Engineer: The target is a STAS domain-containing protein, possibly just one domain of it: MGTQGEASSAAVGTAPGLTVSPLPGLDGVRAAGEIGLATRGTWQRALEQAVRVDGDVHVDMSGVSFVDVDGARVLADAAGRLPEGRRLVLHRPPATLRRVLEMFWPDQPAIEVSKS

The starting binder is a nanobody, numbered sequentially along its chain: QLQLQESGPGLVKPSETLSLTCTVSGGPVITRGVKLGWIRQPPGKGLEWIGHIDDSGSTDYEPSLENRVTISVDTSKNQFSLKLSSVTAADTAVYYCARLDKKTSTSHRGQGTLVTVSS

Modelled complex:
Amino acid sequence: MGTQGEASSAAVGTAPGLTVSPLPGLDGVRAAGEIGLATRGTWQRALEQAVRVDGDVHVDMSGVSFVDVDGARVLADAAGRLPEGRRLVLHRPPATLRRVLEMFWPDQPAIEVSKS
Amino acid sequence: QLQLQESGPGLVKPSETLSLTCTVSGGPVITRGVKLGWIRQPPGKGLEWIGHIDDSGSTDYEPSLENRVTISVDTSKNQFSLKLSSVTAADTAVYYCARLDKKTSTSHRGQGTLVTVSS
């Protein structure tokens, strides 16, 4: 598995248990692994960087096996940094994350969950 | 300033019913367009959605829990509650309540309360 020495020039952040890398062809990132206490800093820094683009930001979470409550908060905070009219688009988030974001952070209308 | 506070026993024995109450202060527990919900996070694991109840009394529960869970509202005490029957160690988690006002797209959340299922 990759470590700090294995991070490519394309990787946004790497820690034991979580890799965040740029999406090919889209503004955004792909996350793989677990979003929890040990990986929170990597997750937070990756999202803070990702939202510095012009336009919508895409976050592919198909490789994410779990997200804790603080991980969901970090995602909501990152979406709140986007200029009005821009969205943070989630692809294949963990099964319950969508419901938690809708119920606990509905005031982040910038978050959109992609159907695909 | 609407605030939510979870309360209930921190320790529940296996096979018994976990019972938590969320007390709402600073406003009514339920009005038109409000949903009241519960989530939990087991130690070292990710978020789990439990369910919600809306202003019509209609409930929506996580399918794997729906035969053990009841969410209800007590407007006279300005509270809503979670009951989860036949608990096991797998039900040990931090439980959070929330109140979503769909009209204003605002939510208020409790701080979370740990419930341990242990003999």

Analyst: All structures and outcomes here are predicted by a model, and none has been measured.

Engineer: What does K35I/G37W do in the binder's CDR1?

Analyst: It is predicted to destabilize the complex. Binder K35 originally rests against target M103, which G37 just grazes. The candidate docks differently, with I35 on target F66 and W37 on target D68 and V69. Tryptophan may not fit in the original arrangement, though either change could contribute.

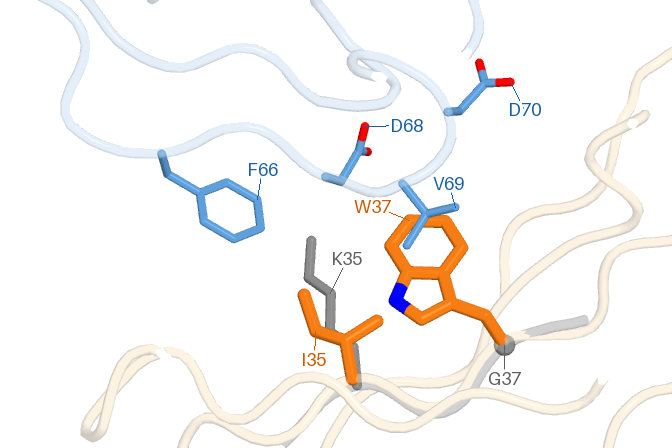
K35I/G37W near target F66, D68, V69 and D70, with the old binder laid onto the new pose, old side chains gray, new ones orange and target residues blue. Dashes in these pictures mark polar contacts in a single prediction; the text follows the consensus of the predictions, so the two can differ.

Engineer: And H52Y, in CDR2?

Analyst: Predicted stability is essentially unchanged, so the starting design remains the running best. The histidine brushes target R99, and tyrosine adds only a glancing contact with target M103, apparently too little to matter.

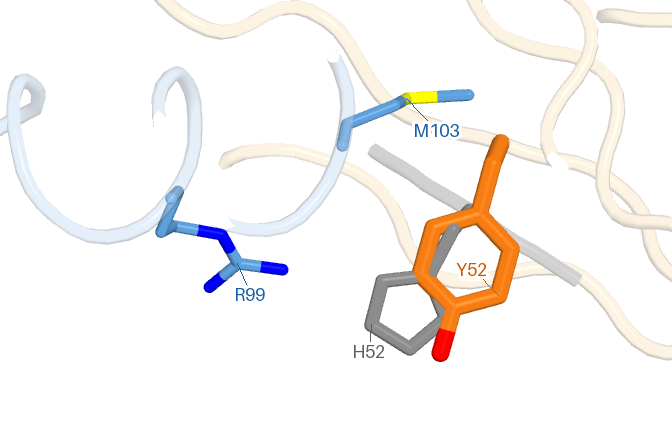
H52Y beside target R99 and M103.

Engineer: How about L100F/S105M in CDR3?

Analyst: The pair is predicted to destabilize the complex greatly. Binder L100 lies against target M103 and P106, while S105 shares a backbone hydrogen bond with target D107. After the changes, the binder cannot be placed reliably. The larger side chains may crowd this end of the target helix.

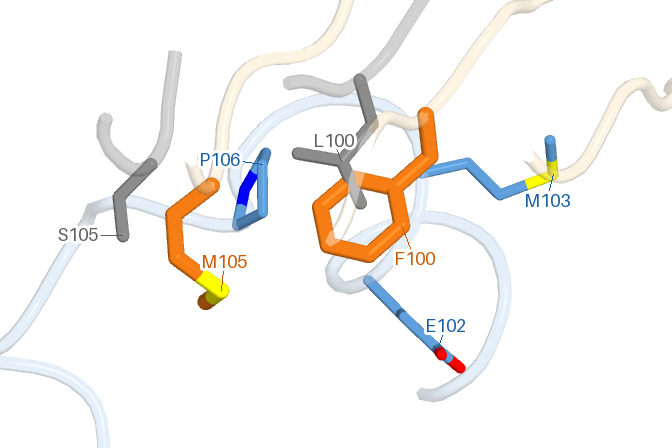
L100F/S105M with target E102, M103 and P106.

Engineer: What happens with R99I/S107M, also in the binder's CDR3?

Analyst: This candidate is predicted to destabilize the complex. Binder S107 hydrogen-bonds to the backbone of target M103 and sits against F104 and P106. Methionine lacks that hydroxyl and only skims target V69, while binder I99 loses the arginine's faint contact with target M103. The binder also shifts, breaking the backbone hydrogen bond between its framework L47 and target V67.

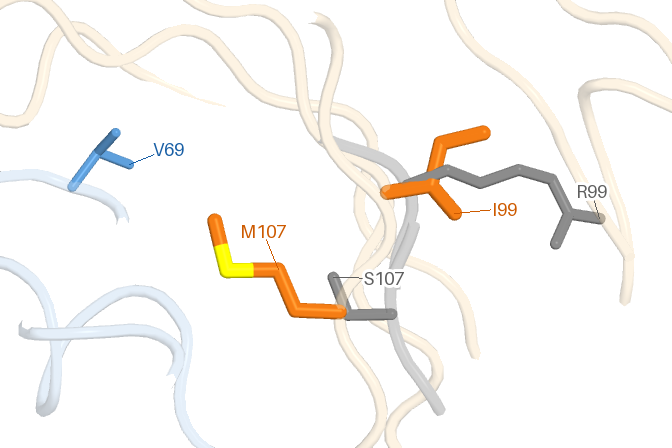
R99I/S107M and target V69, with the old binder laid onto the new pose.

Engineer: What about G37S/S107D, across CDR1 and CDR3?

Analyst: Strong destabilization is predicted, and no dependable pose remains. Both original residues lie by target M103, and binder S107 also meets target F104. A charged aspartate could be costly against those nonpolar side chains, but its effect can't be separated from the loss of glycine.

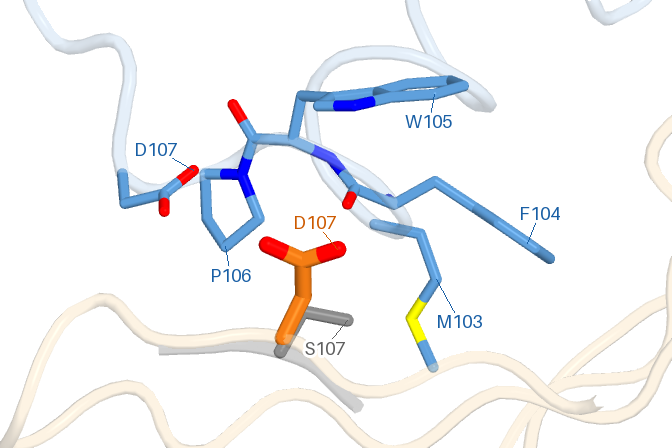
S107D laid onto the earlier pose, near target M103, F104, W105, P106 and D107.

Engineer: And D60Q in CDR2, together with S105L?

Analyst: Together they are predicted to destabilize the complex. The salt bridge from binder D60 to target R99 fades to a light touch. Binder L105 only grazes target P106 and D107, without the serine's backbone hydrogen bond. Two polar links disappear at once, so either loss could matter.

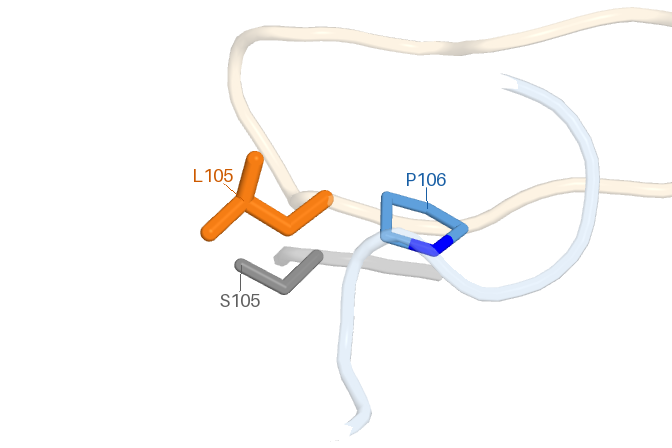
S105L next to target P106.

Engineer: How does G37A/S105R/S107T fare?

Analyst: It is predicted to destabilize the complex severely, leaving the binder's placement uncertain. Arginine might seem a match for target D107, but the original hydrogen bond there runs between backbones. Threonine keeps a hydroxyl but adds a methyl group. All three residues grow, so crowding is plausible.

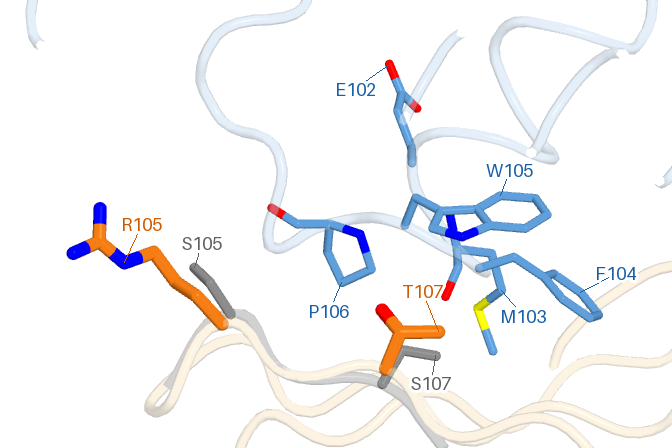
S105R/S107T laid onto the earlier pose, alongside target E102 through P106.

Engineer: What of D54N/L100G/S105N, spanning CDR2 and CDR3?

Analyst: These changes are predicted to stabilize the complex, and all three enter the running best. Binder position 54 has no consistent contact before or after. G100 gives up the leucine's packing and just brushes target M103, while N105 lies against target D107 in place of the backbone bond.

The binder also shifts. Its L47 gains a backbone hydrogen bond with target V69, W49 meets target V100, and H52 settles against target R99. In exchange, binder I39 leaves target V100, and Q41 leaves target D68 and V69. Removing the leucine may allow this new seating, though no change is isolated.

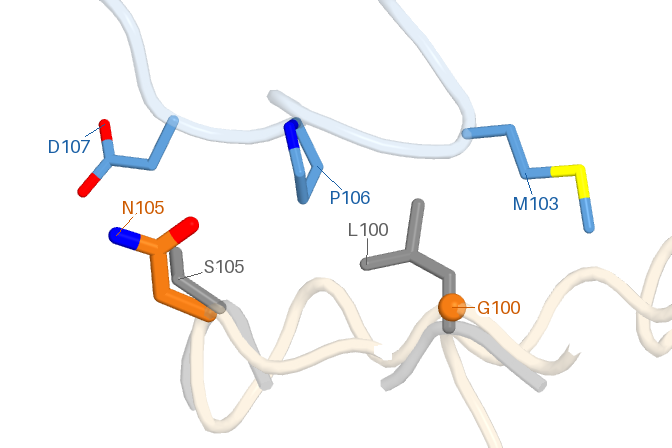
L100G/S105N near target M103, P106 and D107, with the old binder laid onto the new pose.

Engineer: From there, what does D60E/G100V do?

Analyst: The prediction is a large destabilization. Binder E60 keeps the salt bridge to target R99, and the new valine packs against target M103, so locally both look reasonable. But the binder shifts again and loses the contacts just gained by its L47, W49 and H52. A side chain at binder position 100 may prop it out of that arrangement.

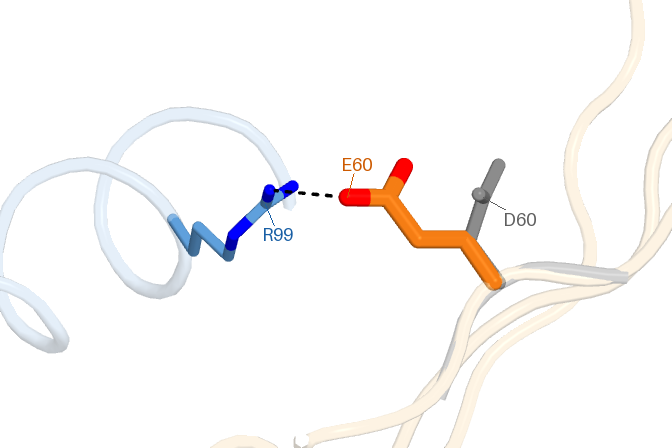
D60E and target R99, with the old binder laid onto the new pose.

Engineer: And V34T/D60Q, in CDR1 and CDR2?

Analyst: This pair is predicted to stabilize the complex and is carried forward. Binder position 34 makes no lasting contact as either residue. Q60 still lies along target R99, with a hydrogen bond replacing the salt bridge, so a negative charge appears unnecessary. Glutamine hardly reaches that arginine in the D60Q/S105L candidate, which suggests its value depends on the pose and the accompanying changes.

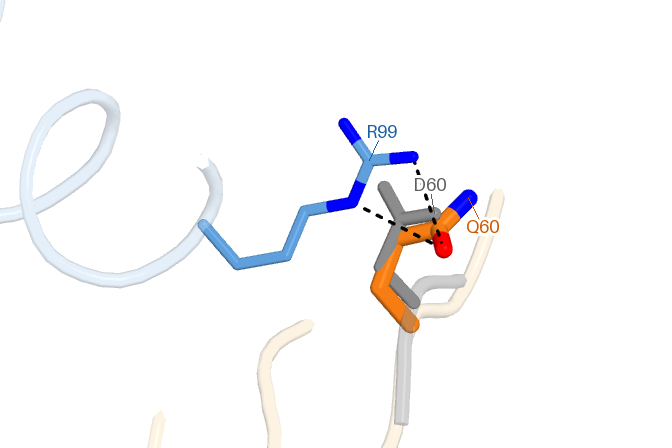
D60Q beside target R99.

Engineer: What comes of Q60K/N105K/S107A?

Analyst: It is predicted to destabilize the complex sharply. Binder K60 loses contact with target R99, plausibly through charge repulsion. In the running best, N105 packs against target D107 and hydrogen-bonds to its backbone, whereas lysine scarcely reaches it. Binder A107 still meets target F104, but the backbone bond from binder L47 to target V69 is gone.

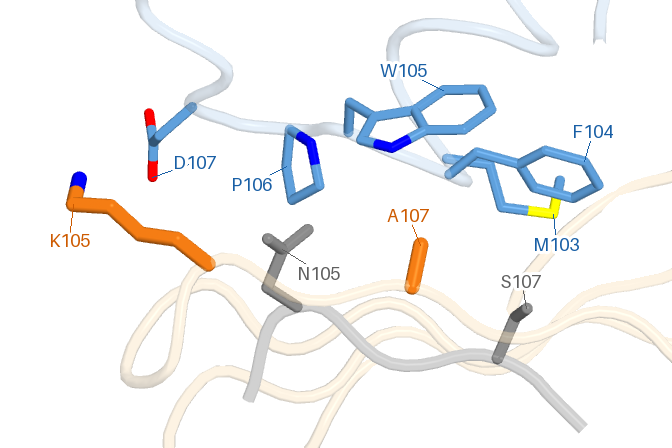
N105K/S107A with target M103 through D107.

Engineer: How about N105L/S107Y?

Analyst: A much less stable complex is predicted, with no trustworthy pose. Leucine has no amide to bond with the backbone of target D107, and tyrosine may be too large for the serine's place beside target F104.

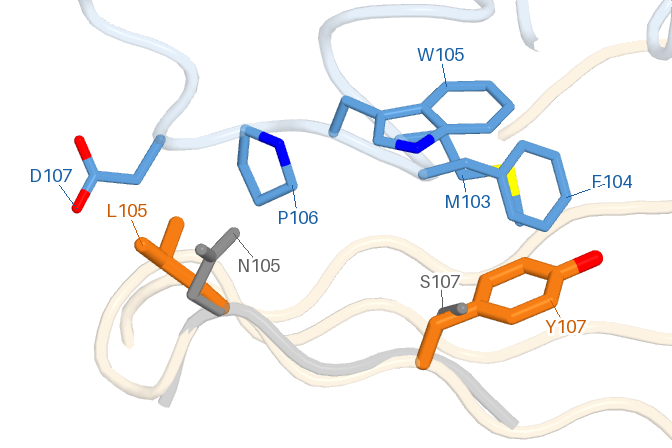
N105L/S107Y laid onto the earlier pose, near target M103 through D107.

Engineer: What does G37M do alone?

Analyst: By itself it is predicted to destabilize the complex greatly. The glycine only just touches target M103, yet with methionine the binder has no reliable placement. Every candidate replacing this glycine fares poorly, suggesting that there is little room or that the binder's backbone needs its flexibility.

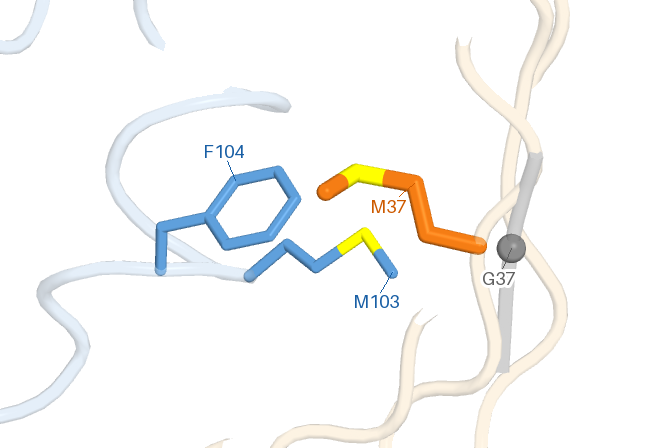
G37M laid onto the earlier pose, beside target M103 and F104.

Engineer: And Q60D/G100I/N105G?

Analyst: These are predicted to destabilize the complex heavily, and the new contacts can't be read with confidence. Aspartate at binder position 60 is tolerated in earlier designs, so suspicion falls on the others. Isoleucine restores bulk near target M103, and G105 removes the side chain that meets target D107.

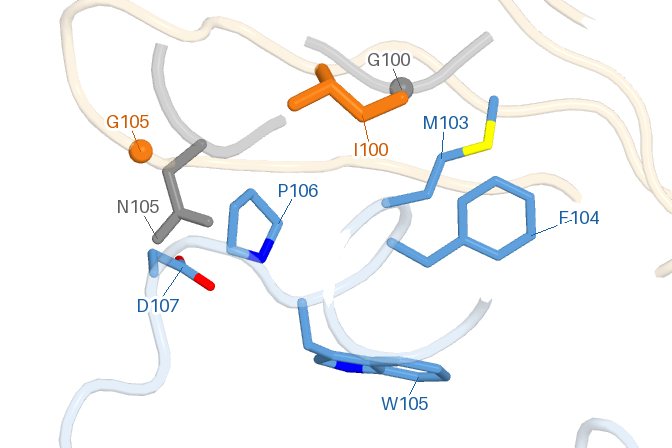
G100I/N105G with target M103 through D107.

Engineer: What about A98F/S107I in CDR3?

Analyst: Here the model predicts severe destabilization and no settled pose. Binder A98 and S107 both nestle against target F104. Enlarging them probably takes up the space that its ring occupies.

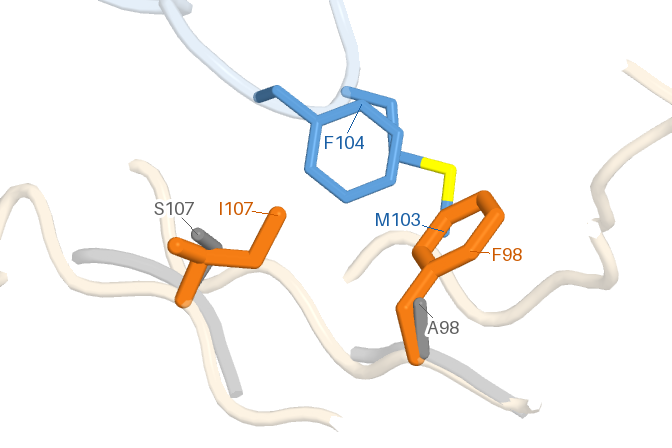
A98F/S107I laid onto the earlier pose, near target M103 and F104.

Engineer: And A98W on its own?

Analyst: That is also predicted to destabilize the complex greatly. Binder S107 is intact, so replacing the alanine against target F104 with a large ring is enough to leave the docking uncertain. This supports the idea that the target supplies the bulk here and the binder must leave room.

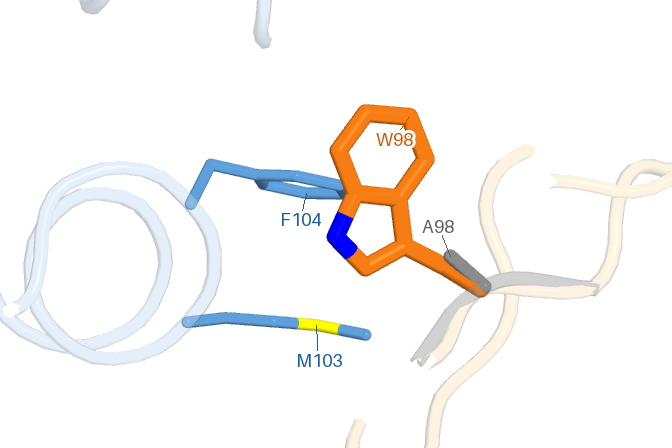
A98W laid onto the earlier pose, next to target M103 and F104.

Engineer: What does L36P do in CDR1?

Analyst: It is predicted to stabilize the complex and joins the running best. Leucine and proline both merely graze target M103, so the contacts don't explain the gain. Proline might restrain the neighboring backbone in a useful shape.

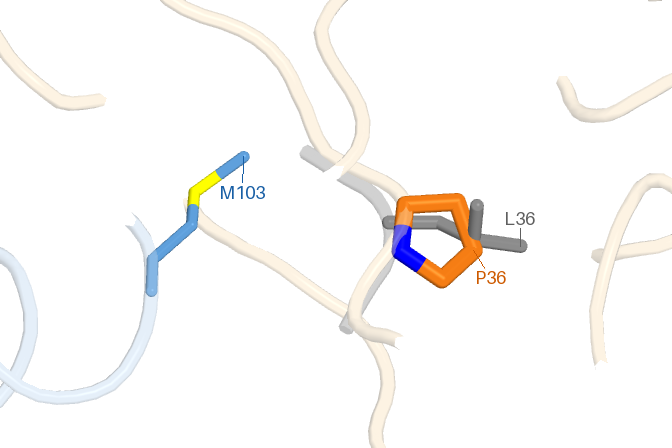
L36P beside target M103.

Engineer: Which design is best overall?

Analyst: The one carrying V34T/L36P/D54N/D60Q/L100G/S105N, with a confidently modelled interface and a complex predicted to be far more stable than at the start: QLQLQESGPGLVKPSETLSLTCTVSGGPVITRGTKPGWIRQPPGKGLEWIGHINDSGSTQYEPSLENRVTISVDTSKNQFSLKLSSVTAADTAVYYCARGDKKTNTSHRGQGTLVTVSS

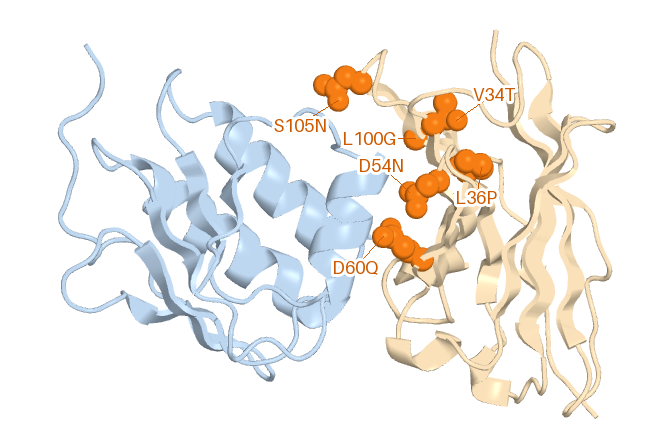
The whole final complex, with the target pale blue, the binder pale orange and side chains that differ from the start as orange spheres.

Engineer: So what does this target want from a binder?

Analyst: The predictions favor a binder that makes room for target M103 and F104. Binder K35 and H52 flank the methionine, while I39, A98 and S107 surround the phenylalanine. The binder's framework carries much of the rest: L47 bonds to the backbone of target V69, W49 covers target T96, R99 and V100, E48 meets target F66, and E62 hydrogen-bonds to target T96. No candidate varies those framework residues, so their best side chains remain unknown.

Near the center, the predictions favor small binder residues at G37, A98, G100 and S107, along with proline at 36. At the edges they favor neutral amides, with Q60 against target R99 and N105 against target D107. They disfavor bulk at the small positions, lysine facing target R99, and hydrophobic or positively charged side chains at binder position 105. The evidence is clearest at binder positions 36, 37 and 98, where single changes isolate the effect, while the other preferences are inferred from combinations.